Q: The target is a ketopantoate reductase family protein from Coriobacteriia: MARAGISHAIEADIRRRQWIKFMLNVGLNQTCMVFGGTYGSIVAPGEQNRCFIAAMREAIAVARAEGVDLDEDDLLQMVSMVESLDPAGMPSMAQDRINRKRSEVDQFAGTVIRLADRHGILVPQNRYLYSRVAQIEAAYMDELDEGLRWE

The starting nanobody, numbered sequentially along its chain, is: QVKLEESGGGSVQAGGSLRLSCAASGHIPVILRAGWFRQVPGKEREGVARINAVTGRTWYADSVRDRFTISQDNAKNTVYLQMNSLKLEDTAIYYCTLLVVLYPGGRLRDLVWGQGTQVTVSS

Folding the sequences together gives this model.
């Protein structure tokens, strides 16, 4: 009897934790890549921090439209976690920029934008981050010449 | 939706010059790449010139190197092809294409093509 109810509760909890991780990645990874930032600089008062927070709030809005009950407390927990990290450390997308590699922008901001469009939600911070990452990558990603190949 | 407005084609005597323009209009797109292709009817389409819109790095087909110059004006969202010392074999339909990001109603990154403009070189 309770086995089916327990399975649904476990699936909902897993989905919620995946969305929290997604929210963090959307804010942290993309903002650090765009600003050339670190865990320390992103939590310091200023433009990077405002971008980080705004991008995560957009992910919360999208998560809620998708039926996942994220809120501001989840955001604040992730900020506290980042504050505990090595302040000189960099997330994976900031390292992708240094190493001139394709980032996960399509999986992060790309996902936020597509879901936001389906729900009629405005996500200007993630649109900004997508555009800036695309420009950064375009400087070094020869794969973006696909469709313009001459050979 | 991004709309491409091509201009500058036409007829010219061999040795003459033309400048093709390709202007993106509508919601202002971010351009990542731009290129010019040409096609002679009955033959395969060939690349002519390409520019990395972010770095300014260019590429040219061997047949046009040192005669053609691709350039951009980011303030106008316009890409140009300056064609000098034109030859009979340059006669073709010329197409511009842009790789753009975040245009309304499209994919997040999309390749947009112009309708083509005729260039005719006569002796």
């Amino acid at each position: 009897m309770a086995r089916a109810g327990i399975s649904h509760a476990i699936e909902a909890d897993i989905r919620r934790r995946q969305w929290i991780k997604f929210m963090l990645n959307v804010g942290l990874n993309q903002t650090c890549m765009v600003f050339g930032g670190t865990y320390g600089s992103i939590v310091a008062p200023g433009e990077q921090n405002r971008c980080f927070i705004a991008a995560m709030r957009e992910a919360i809005a999208v998560a809620r439209a998708e039926g996942v009950d994220l809120d501001e407390d989840d955001l604040l927990q992730m900020v506290s976690m980042v504050e505990s990290l090595d302040p000189a450390g960099m997330p994976s997308m900031a390292q992708d920029r240094i190493n001139r590699k394709r980032s996960e922008v399509d999986q992060f901001a790309g996902t936020v934008i597509r879901l936001a469009d389906r729900h009629g939600i405005l996500v200007p911070q993630n649109r900004y981050l997508y555009s800036r990452v695309a420009q950064i990558e375009a400087a070094y990603m020869d794969e973006l010449d696909e469709g313009l190949r001459w050979e | 939706q991004v709309k491409l407005e091509e201009s500058g084609g036409g007829s010219v005597q061999a040795g003459g010059s033309l400048r093709l323009s390709c202007a993106a209009s509508g919601h202002i797109p971010v351009i990542l790449r731009a290129g010019w292709f040409r096609q002679v009817p009955g033959k395969e389409r060939e690349g002519v010139a390409r520019i990395n819109a972010v770095t300014g790095r260019t590429w040219y087909a061997d047949s046009v190197r040192d005669r053609f110059t691709i350039s951009q004006d980011n303030a106008k969202n316009t890409v140009y092809l300056q064609m000098n010392s034109l030859k009979l074999e340059d006669t073709a339909i010329y197409y511009c294409t842009l790789l753009v990001v975040l245009y309304p109603g499209g994919r997040l990154r999309d390749l947009v093509w112009g309708q083509g403009t005729q260039v005719t070189v006569s002796s």

A: All structures and binding changes here are computational predictions, not observations.

Q: The first step is L32→Q + L99→G + L111→P. In CDR1, L32 rests against target A134, Q135 and A138; in CDR3, L111 meets target L148 and L99 has no steady partner. What is the expected outcome?

A: Binding is likely much impaired, with no reliable pose. Losing three leucines may cost both packing and loop shape.

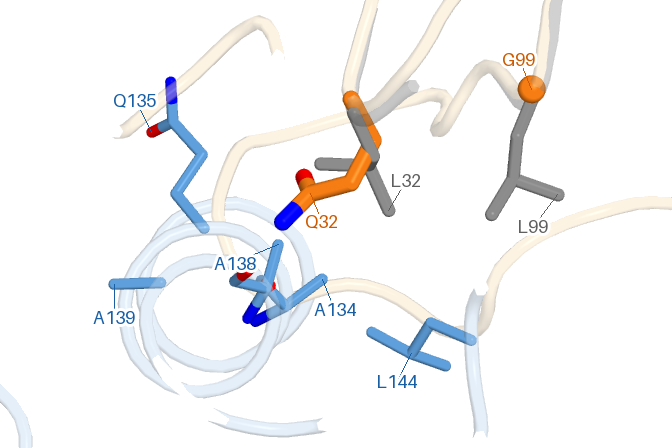
L32→Q + L99→G overlaid on the earlier pose near target A134, Q135 and A138, with old side chains gray, new ones orange and target residues blue. Here and below, any dashes link polar atoms that lie close in one sampled model; a bond that most other predictions lack is treated as absent in the text.

Q: Is the binder improved by P29→F + R33→L + D110→N? Only R33 has steady contacts: it hydrogen-bonds to the target backbone at A138 and M141, pairs with D145 and touches L148.

A: It appears not; predicted binding worsens sharply. The binder finds no clear placement, so contacts cannot show why.

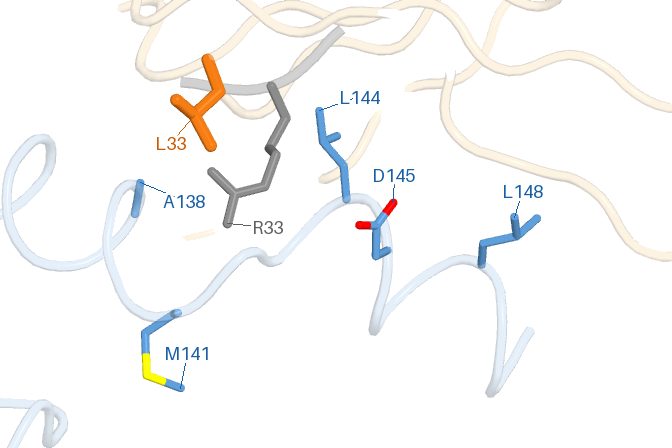
R33→L beside target A138, M141 and D145.

Q: In CDR2, R50 and W59 touch target W150, while V54 touches target Q135 and A139. Is R50→M + V54→M + W59→M a help, a hindrance or neither?

A: A major predicted hindrance, leaving no convincing complex. Flexible methionines may hold this surface poorly.

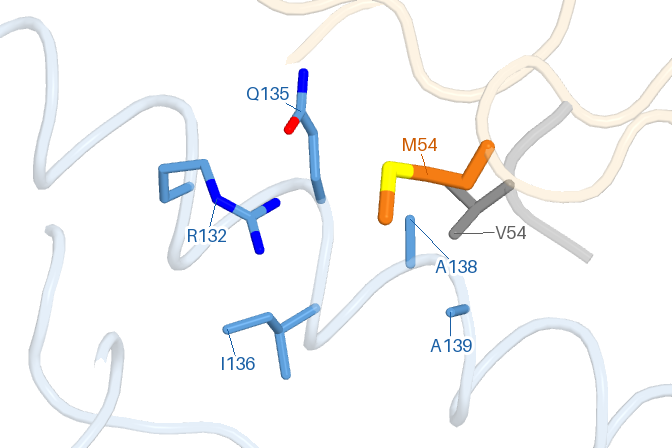
V54→M beside target Q135 and A139.

Q: Should I prioritize V54→I + W59→L + R109→L? It revisits two of those positions and adds CDR3's R109, which pairs with target E137 and hydrogen-bonds to target Y130.

A: No; predicted binding falls. I54 and L59 keep their partners, but L109 only grazes target Y130 and the pose shifts. Losing the arginine's polar bonds is a plausible cause.

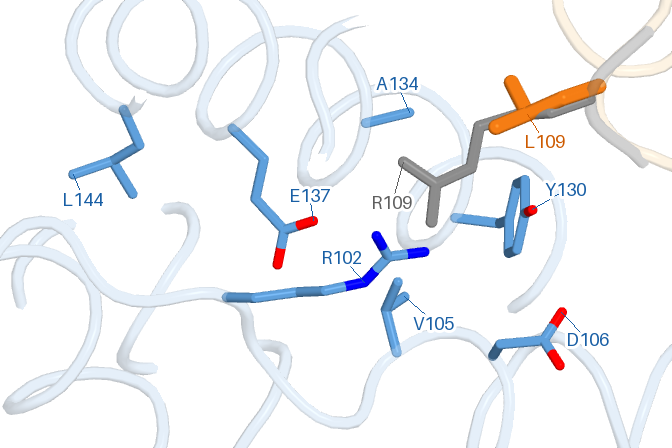
R109→L beside target Y130 and E137.

Q: How does R33→G alter recognition, given that arginine's bonds to the target backbone and target D145?

A: Predicted recognition improves, and this becomes the working design. G33 only brushes target L144, but the binder resettles: R50 reaches target L144, and R109 gains a salt bridge to target E143. The long side chain may have obstructed a better fit.

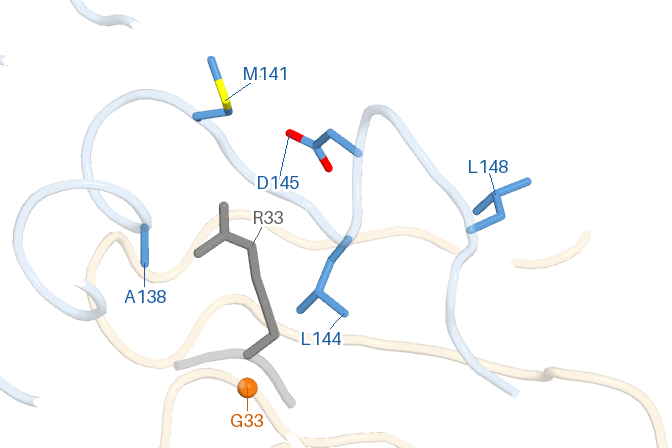
R33→G beside target A138, L144 and D145.

Q: Does P104→S, at a CDR3 position without a steady partner, tighten or loosen the modelled complex?

A: Neither appreciably, so it is not kept. Serine finds no steady partner either, which probably explains the indifference.

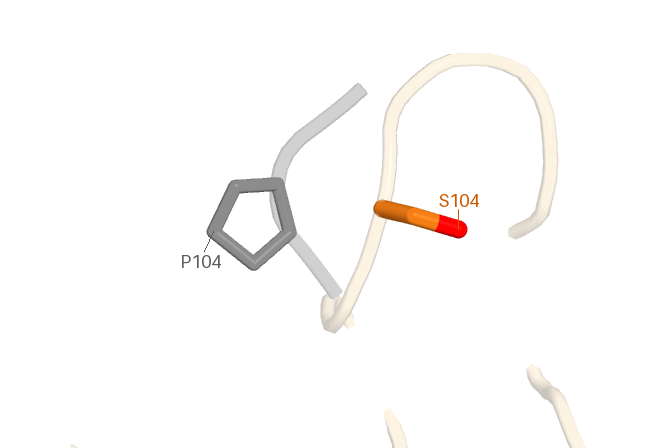
P104→S, with no target residue close enough to draw.

Q: What is expected of N52→H + R57→Q + L102→I? N52 bonds to target A138's backbone, R57 pairs with target D145, and L102 contacts target I113, R127 and Y130.

A: Binding is likely far weaker, with no dependable pose. Disturbing CDR2's polar bonds and CDR3's packing together may be too much.

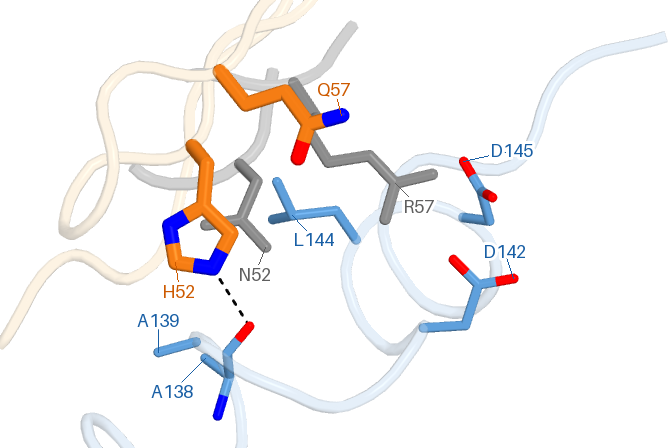
N52→H + R57→Q near target A138, D142 and D145.

Q: In CDR3, T97 grazes target W150 and L111 lies against it. Does T97→S + L111→E improve the binder?

A: It appears not; predicted binding drops steeply and no clear pose emerges. Charged glutamate is probably a poor substitute for leucine against that ring, though its effect is not isolated.

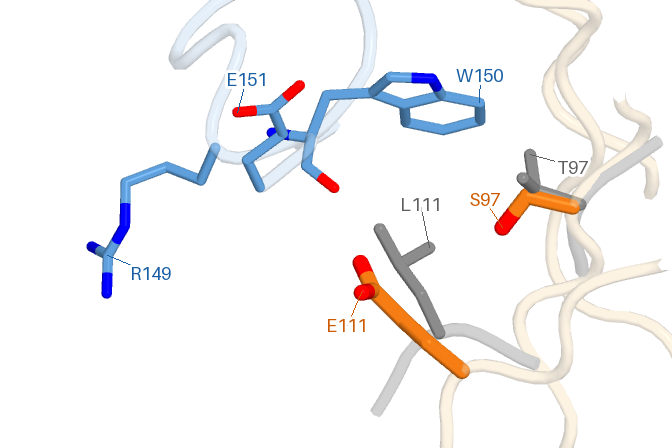
T97→S + L111→E overlaid on the earlier pose near target R149, W150 and E151.

Q: What is your verdict on A34→G + P104→S + G106→P? CDR1's A34 skims target W150; the two CDR3 residues have no steady contacts.

A: A predicted help, and all three join the working design. G34 brushes target L144, S104 brushes target D117, and P106 has no steady partner. The pose shifts, bringing L32 onto target A138 and Y103 onto target R127. Since P104→S alone changes little, the other mutations probably contribute, perhaps through backbone shape.

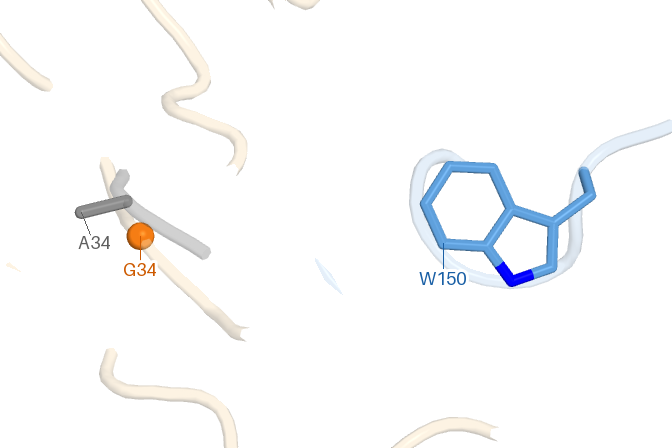
A34→G beside target W150.

Q: Is P29→A + I31→P + Y103→P worth prioritizing? P29 grazes target S131, I31 has no steady partner, and Y103 leans on target R127 while bonding to it through its own backbone.

A: No; expected binding falls. P103 keeps the bond but loses the packing, and V54 leaves target A139. Contacts at binder positions 29 and 31 are unchanged. The new prolines may strain their loops.

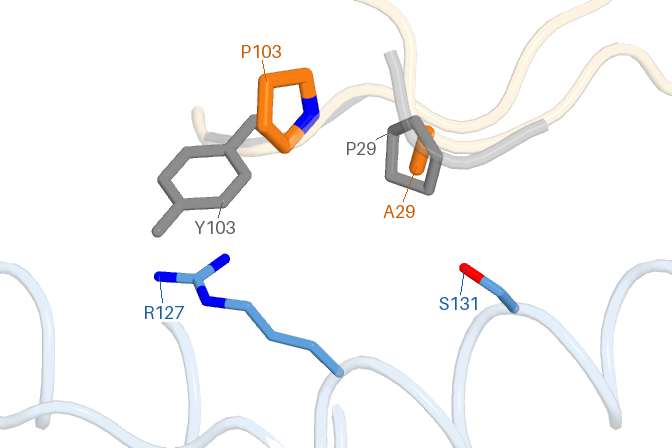
Y103→P + P29→A near target R127 and S131.

Q: How does L108→V + R109→N affect recognition? L108 sits against target I113 and Y130, and R109 now forms salt bridges with target D106, E137 and E143.

A: Predicted recognition worsens greatly, with no trustworthy pose. A short, neutral asparagine cannot replace those salt bridges, which is a likely contributor.

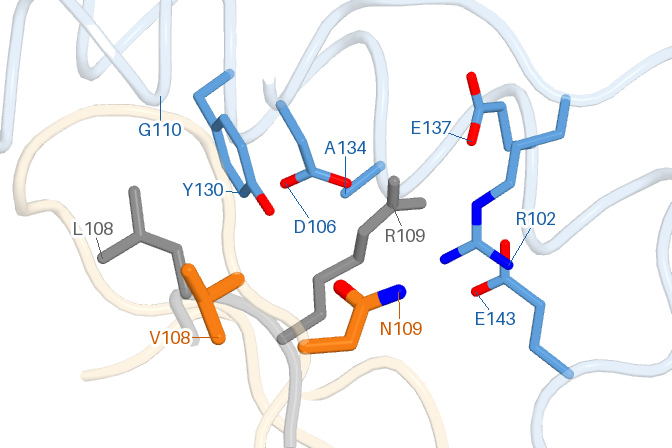
L108→V + R109→N overlaid on the earlier pose near target D106, Y130, E137 and E143.

Q: Does G33→Y + S104→Y + R109→H tighten or loosen the complex? G33 lightly touches target L144, S104 skims target D117, and R109 holds that acidic cluster.

A: It loosens the modelled complex greatly. In a shifted pose, Y33 reaches target A138 and W150, and Y104 grazes target R127. H109 keeps a hydrogen bond to target Y130 but no salt bridges, and R50 loses its bridge to target D145. The new packing apparently cannot repay the lost charge pairing.

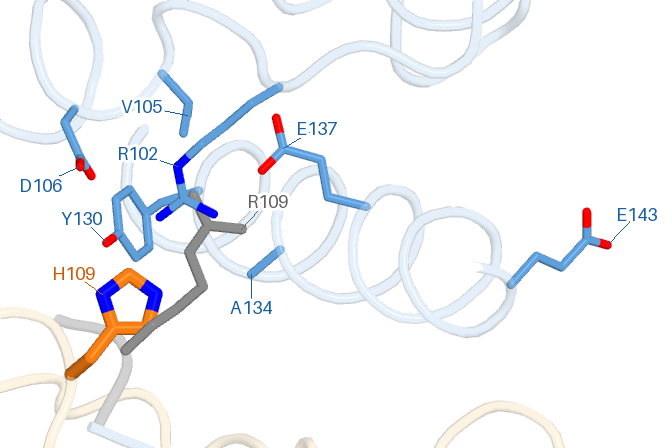
R109→H beside target D106, Y130, E137 and E143.

Q: What should I expect from L108→Y alone, replacing the leucine against target I113 and Y130?

A: Binding is likely impaired. Tyrosine keeps target Y130 and bonds to target G110's backbone, but leaves target I113, while Y103 loses its bond to target R127. Leucine's shape seems to suit this patch better.

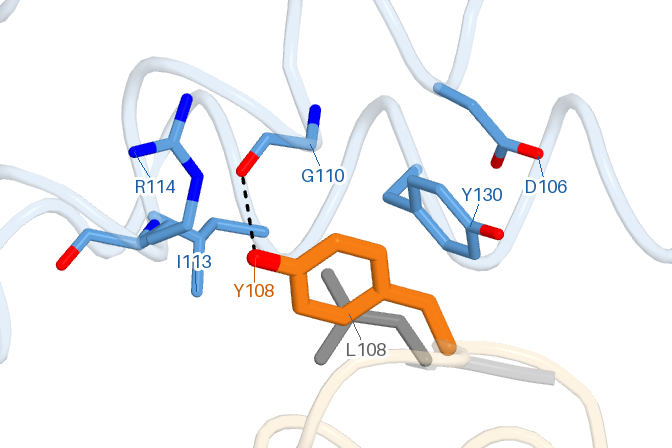
L108→Y beside target G110, I113 and Y130.

Q: Is the binder improved by Y103→F, at the residue lying against target R127?

A: It appears not; predicted binding is about the same, so tyrosine stays. Phenylalanine touches target I113, R127 and Y130 but lacks the backbone hydrogen bond, perhaps an even trade.

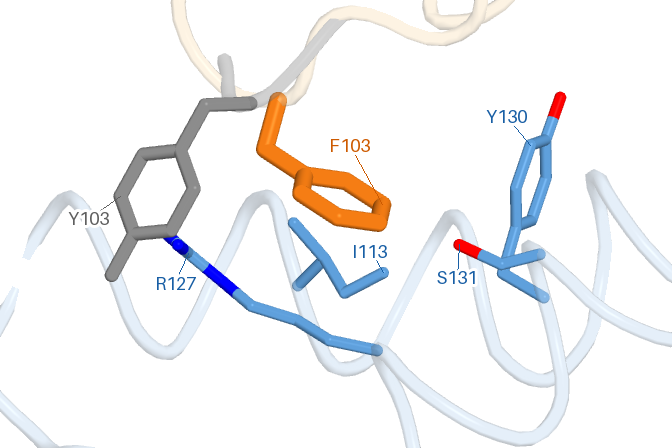
Y103→F beside target I113, R127 and Y130.

Q: R50 touches target L144 and pairs with target D145. Does R50→Y help or hinder?

A: It hinders predicted binding. Tyrosine lies against target L144 and W150, but the salt bridge disappears and L99 loses target L144. Positive charge probably matters more here than an aromatic ring.

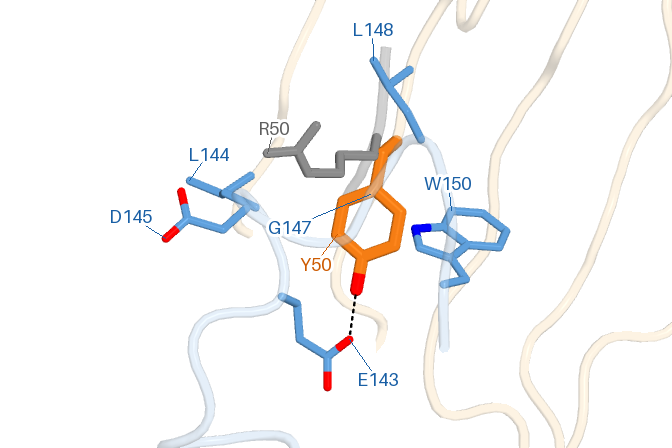
R50→Y beside target L144, D145 and W150.

Q: Should I prioritize T97→I + L99→A? In CDR3, T97 just reaches target L148, while L99 rests on target E143 and L144.

A: Yes; predicted binding rises, and both enter the working design. I97 nestles against target L144, L148 and W150, while A99 keeps leucine's partners. N52 also gains a hydrogen bond to target D142. Isoleucine plausibly suits this hydrophobic patch while alanine makes room, though their effects are not separated.

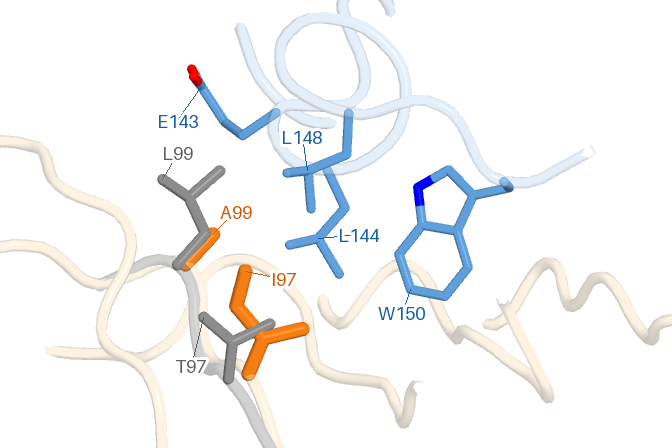
T97→I + L99→A near target E143, L144, L148 and W150.

Q: How does V30→S + Y103→F + L108→I alter recognition? V30 touches target Q135, Y103's backbone bonds to target R127, and L108 contacts target I113 and Y130.

A: Predicted recognition becomes far worse. F103 and I108 both pack against the target, but S30 scarcely reaches target Q135 and N52 loses its bond to target D142. Y103→F alone is about neutral on an earlier design, which points toward the other two, although the contacts hardly explain so large a drop.

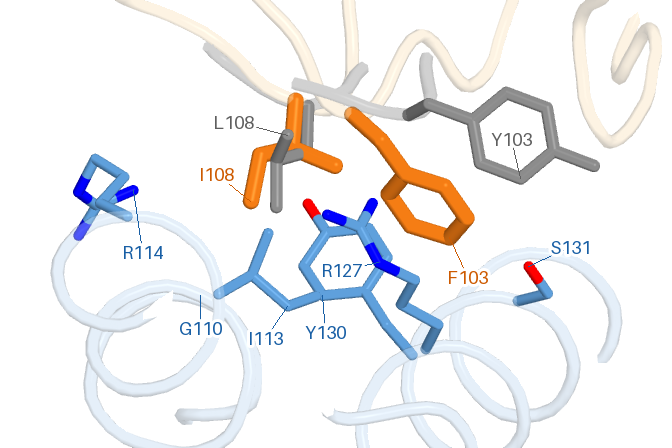
L108→I + Y103→F near target I113, R127 and Y130.

Q: Which design is best overall?

A: The one carrying R33→G + A34→G + T97→I + L99→A + P104→S + G106→P. It is predicted to bind far better than the start, with a confidently modelled interface: QVKLEESGGGSVQAGGSLRLSCAASGHIPVILGGGWFRQVPGKEREGVARINAVTGRTWYADSVRDRFTISQDNAKNTVYLQMNSLKLEDTAIYYCILAVVLYSGPRLRDLVWGQGTQVTVSS

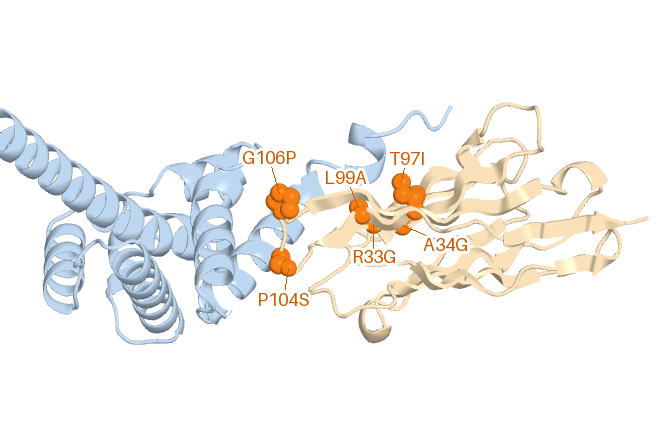
The final complex, with the target pale blue, the binder pale orange and side chains that differ from the start as orange spheres.

Q: What does this target want from a binder?

A: The predictions favor arginines facing its acidic residues: binder R109 for target D106, E137 and E143, and binder R50 for target D145. Every variant replacing either fares worse, though only R50 is changed alone.

They also favor hydrophobic side chains on two patches. Binder F37, W59, I97, L111 and W113 cover the target stretch containing L144, L148 and W150, while binder V101 and L108 meet the area around target Y130. Alongside these, binder V30, L32 and V54 lie on the target helix around Q135, and binder N52 supplies hydrogen bonds.

Small residues are favored at binder position 33 and, less certainly, at 34 and 99. The predictions argue against restoring bulk at 33, putting tyrosine at 108, removing either arginine's charge, or making combinations that turn hydrophobic contacts polar.